The binder covered a largely helical surface of the Plasmodium RESA N-terminal domain-containing protein, where aromatic and aliphatic side chains formed a hydrophobic patch with charged residues at its edge. Every structure and binding outcome described here was computed, with none measured in an experiment.

Target sequence: MHFRIKDVNRNSQKNYSSMTSEERLNLRKRIIQDALTFAYNISYSNFSNYQYFSPMYASSTEELKKLEILMKKIKLDNSKKEQMIKLARQNISPYYFPFSNMYSEGELKYFEKCIVPYVKAQEKVEQIHKDLFSAYQNYVIYNNIYELWTEELESLDKSILFDAYRNKVKVQK

Starting minibinder, 71 residues: MEKKFEKLYEKILKILRKALEKKKNGDNTIEVEELIFQAMIIFAKAIFNGGLSPSEAKEIAKEIKEAREKI

Computed backbone of the complex, before any changes:
């Protein structure tokens, strides 16, 4: 009898009561083994995503570090930097009134060349970090689920061995 | 969405509670093991069909593990 996990309830209800103890235990083993394979694949996919994002995080952090150095060198007061950063995060242009009256033309060039790239680099690092952390957390969750089903398979294997021993004793007597 | 999960979660908990009650009453050990297995299959089917978030799957796994430890 070949069961897939997606079909188990329909077929198992019709035939299960007519099965021997050995047949029931072996059916349960095949179902658990299918579930283990599925959990492993999900866990491995998330671990692969973690490995994919790890170098991207390092690269994006290096880019942000370079832009942080550049931000220290531009000739803007810290209060003007903070205001322009806030505008960039909100997608508000400082080229129009009332903000255009607050900056020189040279200062406005810093917005496009330095502030916007800096904010975008911050947002990129934040997003990659979120994806990296999510992939790791999901890996841990599904690895623990894999271990839960592994423990059930071990318990089931003990039951199969006990049933085989019991049947062997009956035949010899 | 949460209503779907809540229905699944309660279904699994009902089965686990029934298994624990049968264990307490000294009922057939095979029947207890079959109930735990039924809960695990419902759980596995839900994961396979993509109907659970990782946090929802973690919650159900915890409940099954806790019930198994009591048995």
């Amino acid at each position: 009898m070949h069961f897939r996990i997606k079909d188990v309830n329909r077929n198992s209800q019709k035939n299960y009561s007519s099965m021997t103890s050995e047949e029931r235990l072996n059916l349960r083993k095949r179902i658990i083994q299918d579930a283990l394979t599925f959990a492993y694949n999900i866990s491995y996919s998330n671990f692969s995503n973690y490995q994919y994002f790890s170098p991207m995080y390092a690269s994006s952090t290096e880019e942000l570090k370079k832009l942080e150095i550049l931000m220290k060198k531009i000739k803007l007061d810290n209060s003007k930097k903070e205001q322009m950063i806030k505008l960039a995060r909100q997608n508000i242009s400082p080229y129009y009134f009332p903000f255009s009256n607050m900056y020189s033309e040279g200062e406005l060039k810093y917005f496009e060349k330095c502030i916007v790239p800096y904010v975008k680099a911050q947002e990129k690092v934040e997003q990659i970090h979120k994806d990296l952390f999510s992939a790791y957390q999901n890996y841990v969750i599904y690895n623990n689920i894999y271990e839960l089903w592994t423990e059930e398979l071990e318990s089931l294997d003990k039951s199969i061995l006990f049933d085989a021993y019991r049947n062997k004793v009956k035949v010899q007597k | 969405m949460e209503k779907k999960f809540e229905k699944l979660y309660e279904k699994i908990l009902k089965i686990l509670r029934k298994a624990l009650e049968k264990k307490k009453n000294g009922d057939n050990t095979i029947e207890v093991e079959e109930l735990i297995f039924q809960a695990m299959i419902i759980f596995a089917k839900a994961i396979f069909n993509g109907g659970l978030s990782p946090s929802e799957a973690k919650e159900i796994a915890k409940e099954i593990k806790e019930a198994r430890e009591k048995i």

Binder helix 2 laid F37, M40, I41, F43, A44, I47 and F48 across a surface that included target I31, I32, F38, I145 and W149, while helix 3 ran from target N138 to E152. A script chose substitutions in the binder, and each candidate was compared with the parent sequence, the best design up to that point.

Candidate 1, M40E+A44L+K58L, scored below the parent sequence. Binder M40 had rested against target L148, W149 and E152; glutamate gave up that packing and put a negative charge beside E152. Binder L44 exchanged target I5 for A35, L58 added target I145, and the binder shifted. Charge repulsion may have contributed, although no substitution was tested alone.

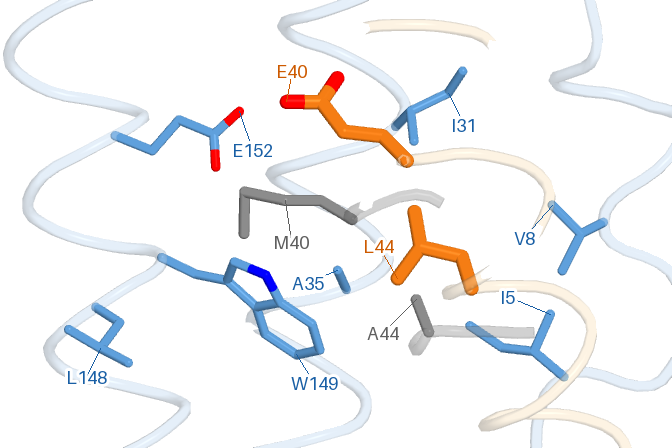
A44L and M40E near target A35, W149 and E152, with old side chains gray, new ones orange and target residues blue. Throughout, dashed lines are the polar contacts of just the one model drawn; the description keeps to bonds found in a majority of the models.

Candidate 2, E33Y+L52V, decreased predicted affinity sharply. Binder E33 had been close to the like-charged target E152, and loop residue L52 only grazed target Y142. The candidate could not be placed reliably, and those old contacts did not explain so large a loss.

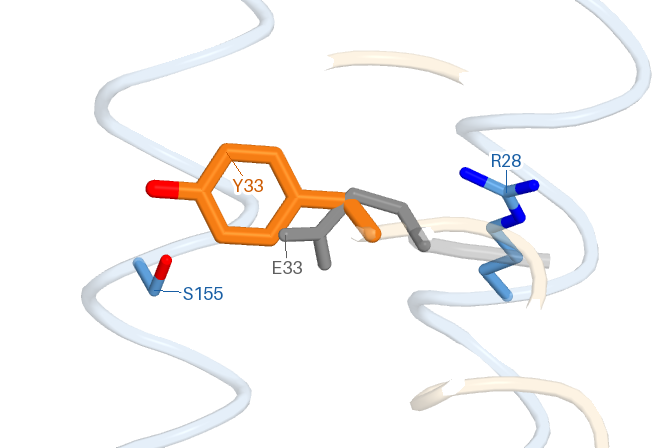
E33Y with target R28 and S155.

I47A+L52S+A57V, candidate 3, was expected to hurt badly. Binder I47 had nestled among target F38, Y142, I145 and W149, whereas L52 and A57 made only glancing contact. No dependable binding mode emerged, plausibly because alanine left that hydrophobic site underfilled.

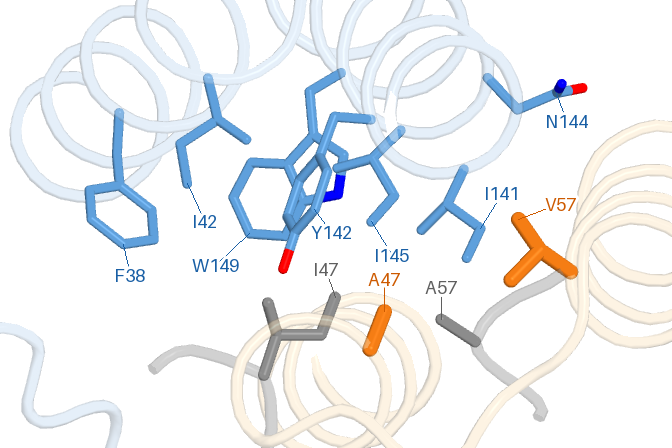
I47A and A57V among target F38, Y142, I145 and W149.

Candidate 4 carried E34Y+F48L and scored far below the parent sequence. Binder E34 had formed a hydrogen bond with target Y16 and a salt bridge with target R24, while F48 lay against target K6 and F38. Tyrosine could not replace the charge, but with the binder's placement uncertain, neither change could be singled out.

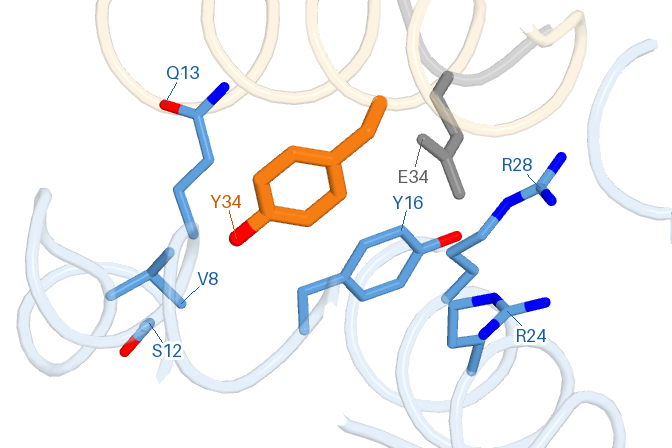
E34Y near target Y16, R24 and R28.

With K14D+M40E+F43W, candidate 5, predicted affinity decreased steeply. Binder K14 had no lasting target contact, but M40 and F43 both leaned on target W149. Adding charge and bulk around that ring may explain why the complex was no longer well defined.

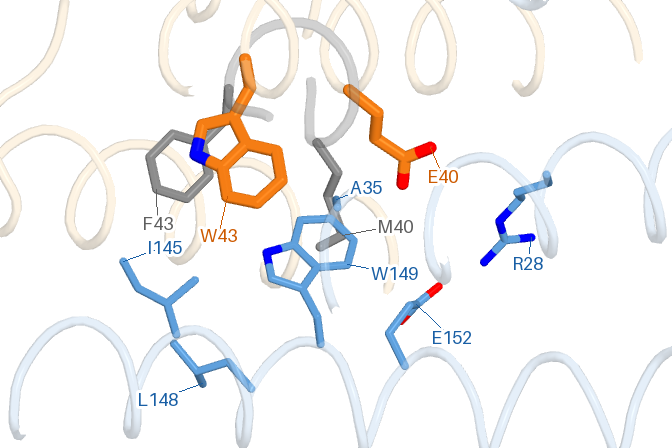
M40E and F43W beside target I145, W149 and E152.

Candidate 6, I41M+F43Y+I64R, scored far below the parent sequence. Binder I41 had touched target V8 and I31, F43 target I145 and W149, and I64 target L148. A hydroxyl and a positive charge probably suited these nonpolar partners poorly, though there was no trustworthy structure to check.

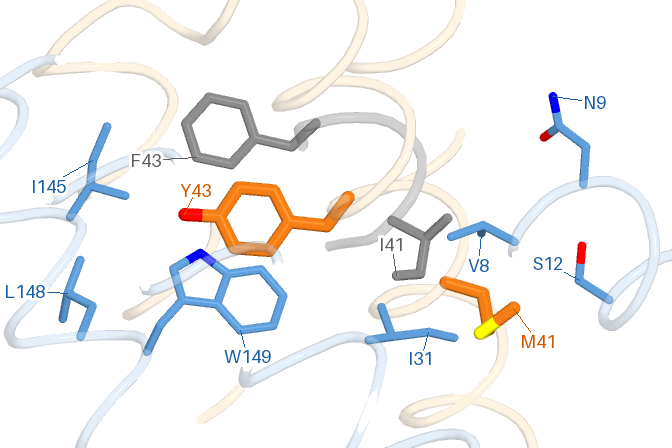
I41M and F43Y with target V8, I31, I145 and W149.

Candidate 7 combined P54V+A61F+R68N and was expected to hurt greatly. On helix 3, binder P54 had met target N138, A61 had brushed target I145 and L148, and R68 had paired with target E152. The new arrangement was unresolved; crowding by phenylalanine and loss of the salt bridge were both possible causes.

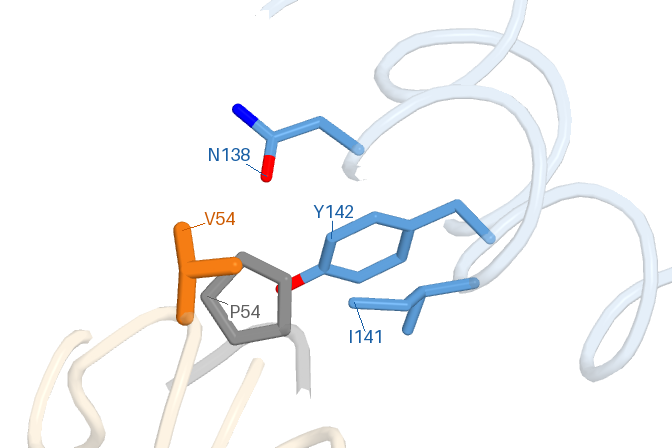
P54V near target N138, I141 and Y142.

F37E+K65V+R68H, candidate 8, brought a large decrease in predicted affinity. Binder F37 had covered target R28, I31 and I32, while K65 only skimmed target L148. Glutamate was presumably a poor partner for the isoleucines, and histidine was unlikely to preserve the salt bridge from binder R68. The binder found no convincing position.

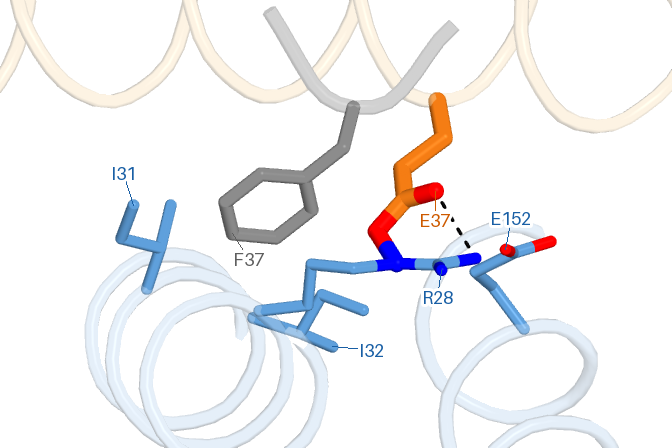
F37E with target R28, I31, I32 and E152.

Candidate 9, F37E+K45D+K65D, also scored far below the parent sequence and lacked a reliable placement. Besides removing the binder F37 ring, it reversed the charge of lysines that had lightly touched target I5, K6 and L148. The shared F37E was a suspect, but was never isolated.

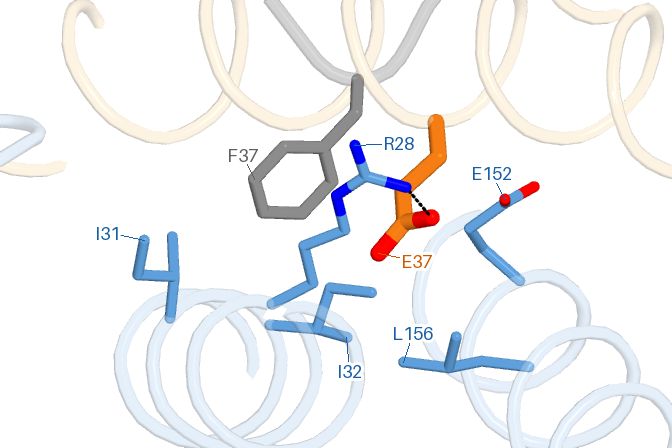
F37E near target R28, I31, I32 and L156.

Candidate 10, I47F+F48M, increased predicted affinity. Binder F47 retained target F38, Y142 and I145 and exchanged W149 for A39. Binder M48 stayed on target F38 and reached D34 and A35 in place of K6. A larger ring beside a flexible neighbour may have filled this site better, even though binder E34 lost its salt bridge to target R24. Binder E33 also moved clear of target E152. Both substitutions entered the parent sequence.

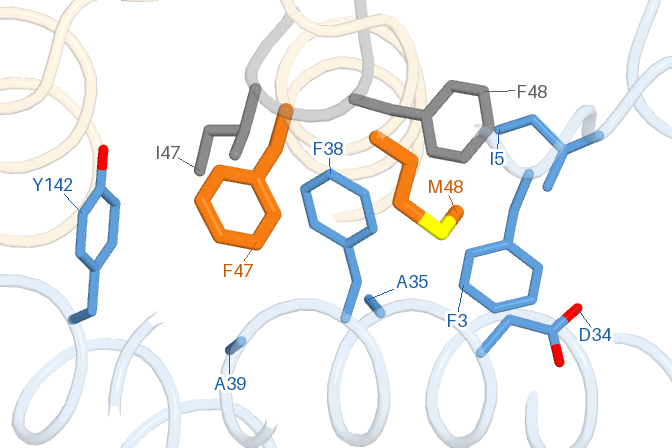
I47F and F48M among target D34, A35, F38, A39 and Y142.

M40F+F43W, candidate 11, scored below the new parent sequence. Binder F40 kept target W149 and traded E152 for I31 and I32, while W43 added target I145. The binder shifted, however, taking its A44 off target W149 and its M48 off target A35. The bulkier rings may have gained their contacts by displacing neighbours.

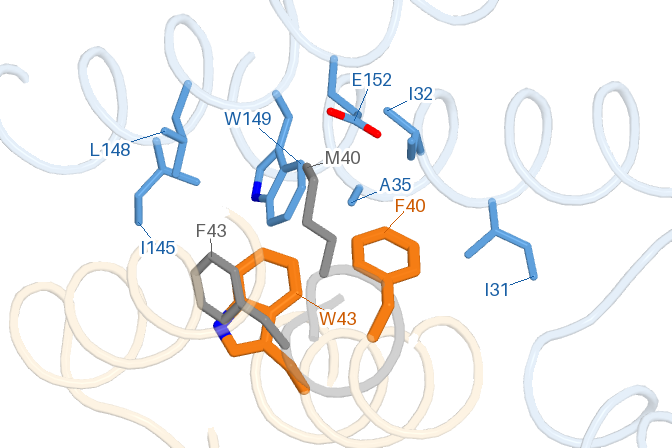
M40F and F43W with target I31, I32, I145 and W149.

Predicted affinity decreased greatly for candidate 12, E34A+P54K. In this parent sequence, binder E34 formed a salt bridge with target R28, and P54 sat against target N138 and Y142. Removing the acid or replacing compact proline with a long cation could each account for the poorly defined complex.

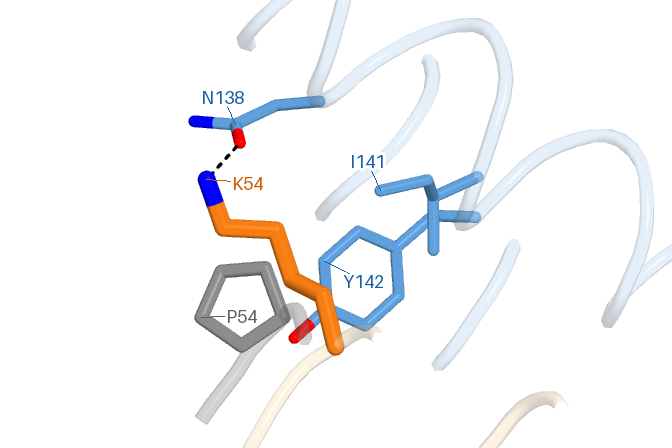
P54K beside target N138, I141 and Y142.

Candidate 13, F37V+M40E+K58L, scored above the parent sequence and replaced it. The binder shifted, and its smaller V37 touched target Y16 and R28 instead of R28 and I32. Binder E40 kept target W149, picked up I32 and formed a salt bridge with R28, which binder E34 released. Binder L58 extended from target I141 to N144 and I145, and binder I30 gained target Y16, S17 and R24.

Candidate 1 had also carried M40E+K58L, but there the glutamate faced an acid, and here it faced an arginine. F37V, the retained binder A44 or the inherited I47F+F48M may have allowed the difference, suggesting that the value of this charge depended on how the helix was seated.

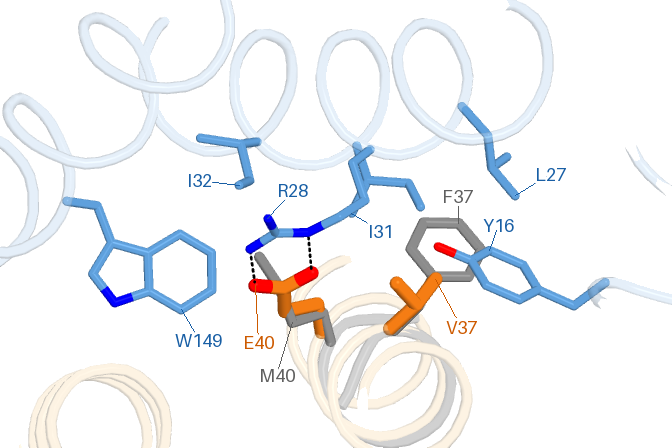
F37V and M40E near target Y16, R28, I32 and W149, with the old binder laid onto the new pose.

Candidate 14, E2S+F43W, was expected to hurt. Binder position 2 had no persistent target contact before or after. Binder W43 added target A35 and I145 to W149, but E33 lost its salt bridge to target R24, E40 left target I32 and A61 left target I145. Tryptophan was the likelier cause, perhaps being too large, as candidates 5 and 11 had also suggested.

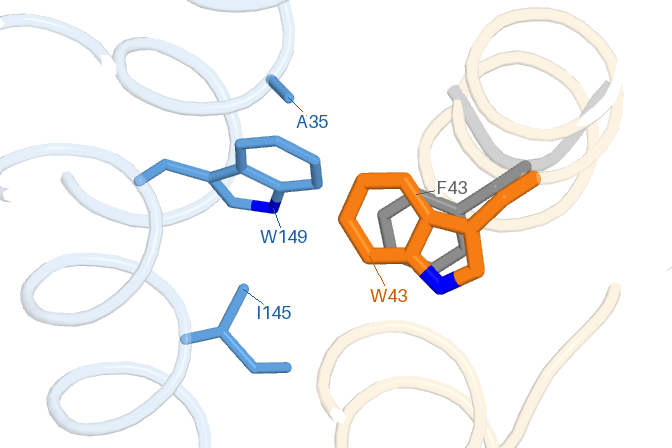
F43W with target A35, I145 and W149.

P54A+E69R, candidate 15, decreased predicted affinity. Binder A54 touched target I141 and Y142 just as proline had, and position 69 made no steady contact in either form. Farther away, binder E33 lost its hydrogen bond to target Y16 and its salt bridge to target R24, and I30 left target S17. Contacts at the substituted positions did not explain the result.

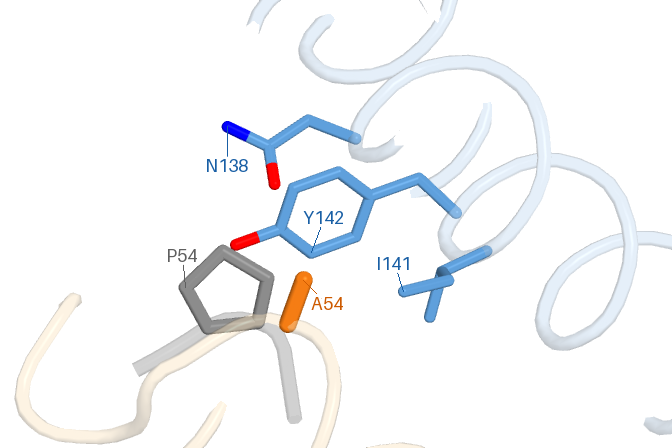
P54A near target N138, I141 and Y142.

Candidate 16, K65R+E69R, scored below the parent sequence. Binder position 65 stayed on target L148, and both arginines formed new salt bridges with target E151. Yet the binder moved, its E33 losing the polar bonds to target Y16 and R24 and its E40 leaving target I32. The new ion pairs apparently did not repay those losses.

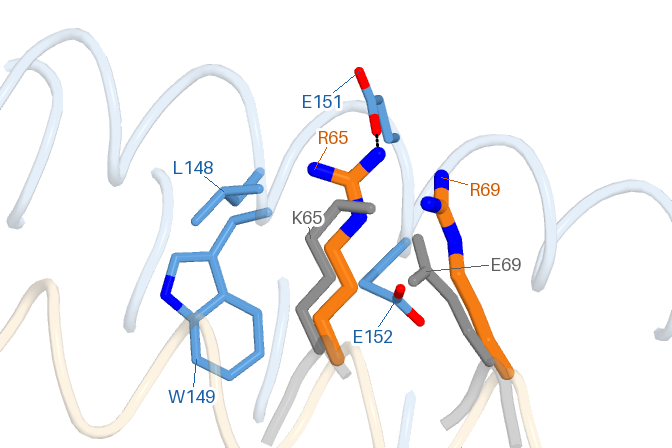
K65R and E69R beside target L148, W149, E151 and E152.

Candidate 17, E40Y+R68N, was expected to hurt severely. Binder Y40 remained on target I32 and W149 and hydrogen-bonded to E152, but lost the salt bridge to target R28. Binder N68 also hydrogen-bonded to target E152 and escaped the like charge of R28, but gave up arginine's packing against W149 and E152. Binder E69 came close to the similarly charged target E151. The hydrogen bonds seemed a poor exchange, though either substitution could have been responsible.

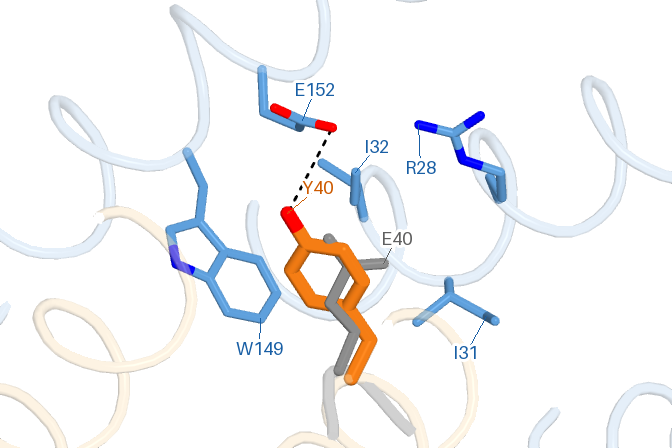
E40Y among target R28, I32, W149 and E152.

The best design overall was candidate 13, which carried F37V+M40E+I47F+F48M+K58L, had a confidently predicted interface and scored far above the starting minibinder.

Final sequence: MEKKFEKLYEKILKILRKALEKKKNGDNTIEVEELIVQAEIIFAKAFMNGGLSPSEALEIAKEIKEAREKI

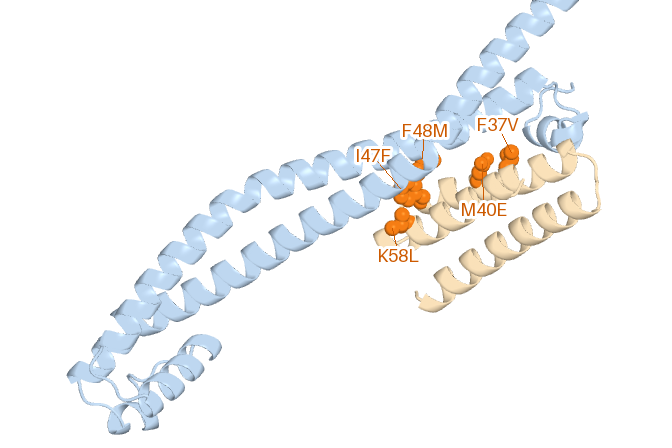
The whole final complex, with the target pale blue, the binder pale orange and side chains that differ from the start as orange spheres.

The predictions favored a hydrophobic centre on binder helix 2: an aromatic F47 among target A35, F38, A39, Y142 and I145, a flexible M48 beside target F38, I41 on target I31, and F43 on target W149. Toward the target's basic edge they favored a small V37 together with acids, binder E33 meeting target Y16 and R24 and binder E40 meeting target R28. On helix 3, the nonpolar binder residues P54, L58, A61 and I64 covered the target from I141 to W149, and the long side chain of R68 lay on target W149 and E152.

Because substitutions came in groups, the warnings were inferences too. The predictions disfavored candidates with tryptophan or tyrosine at binder position 43, alanine at 47, glutamate at 37, or replacements for P54 or R68. An acid at binder position 40 was favored only when it could reach target R28, and extra local contacts were no assurance of higher predicted affinity when they unsettled the rest of the interface.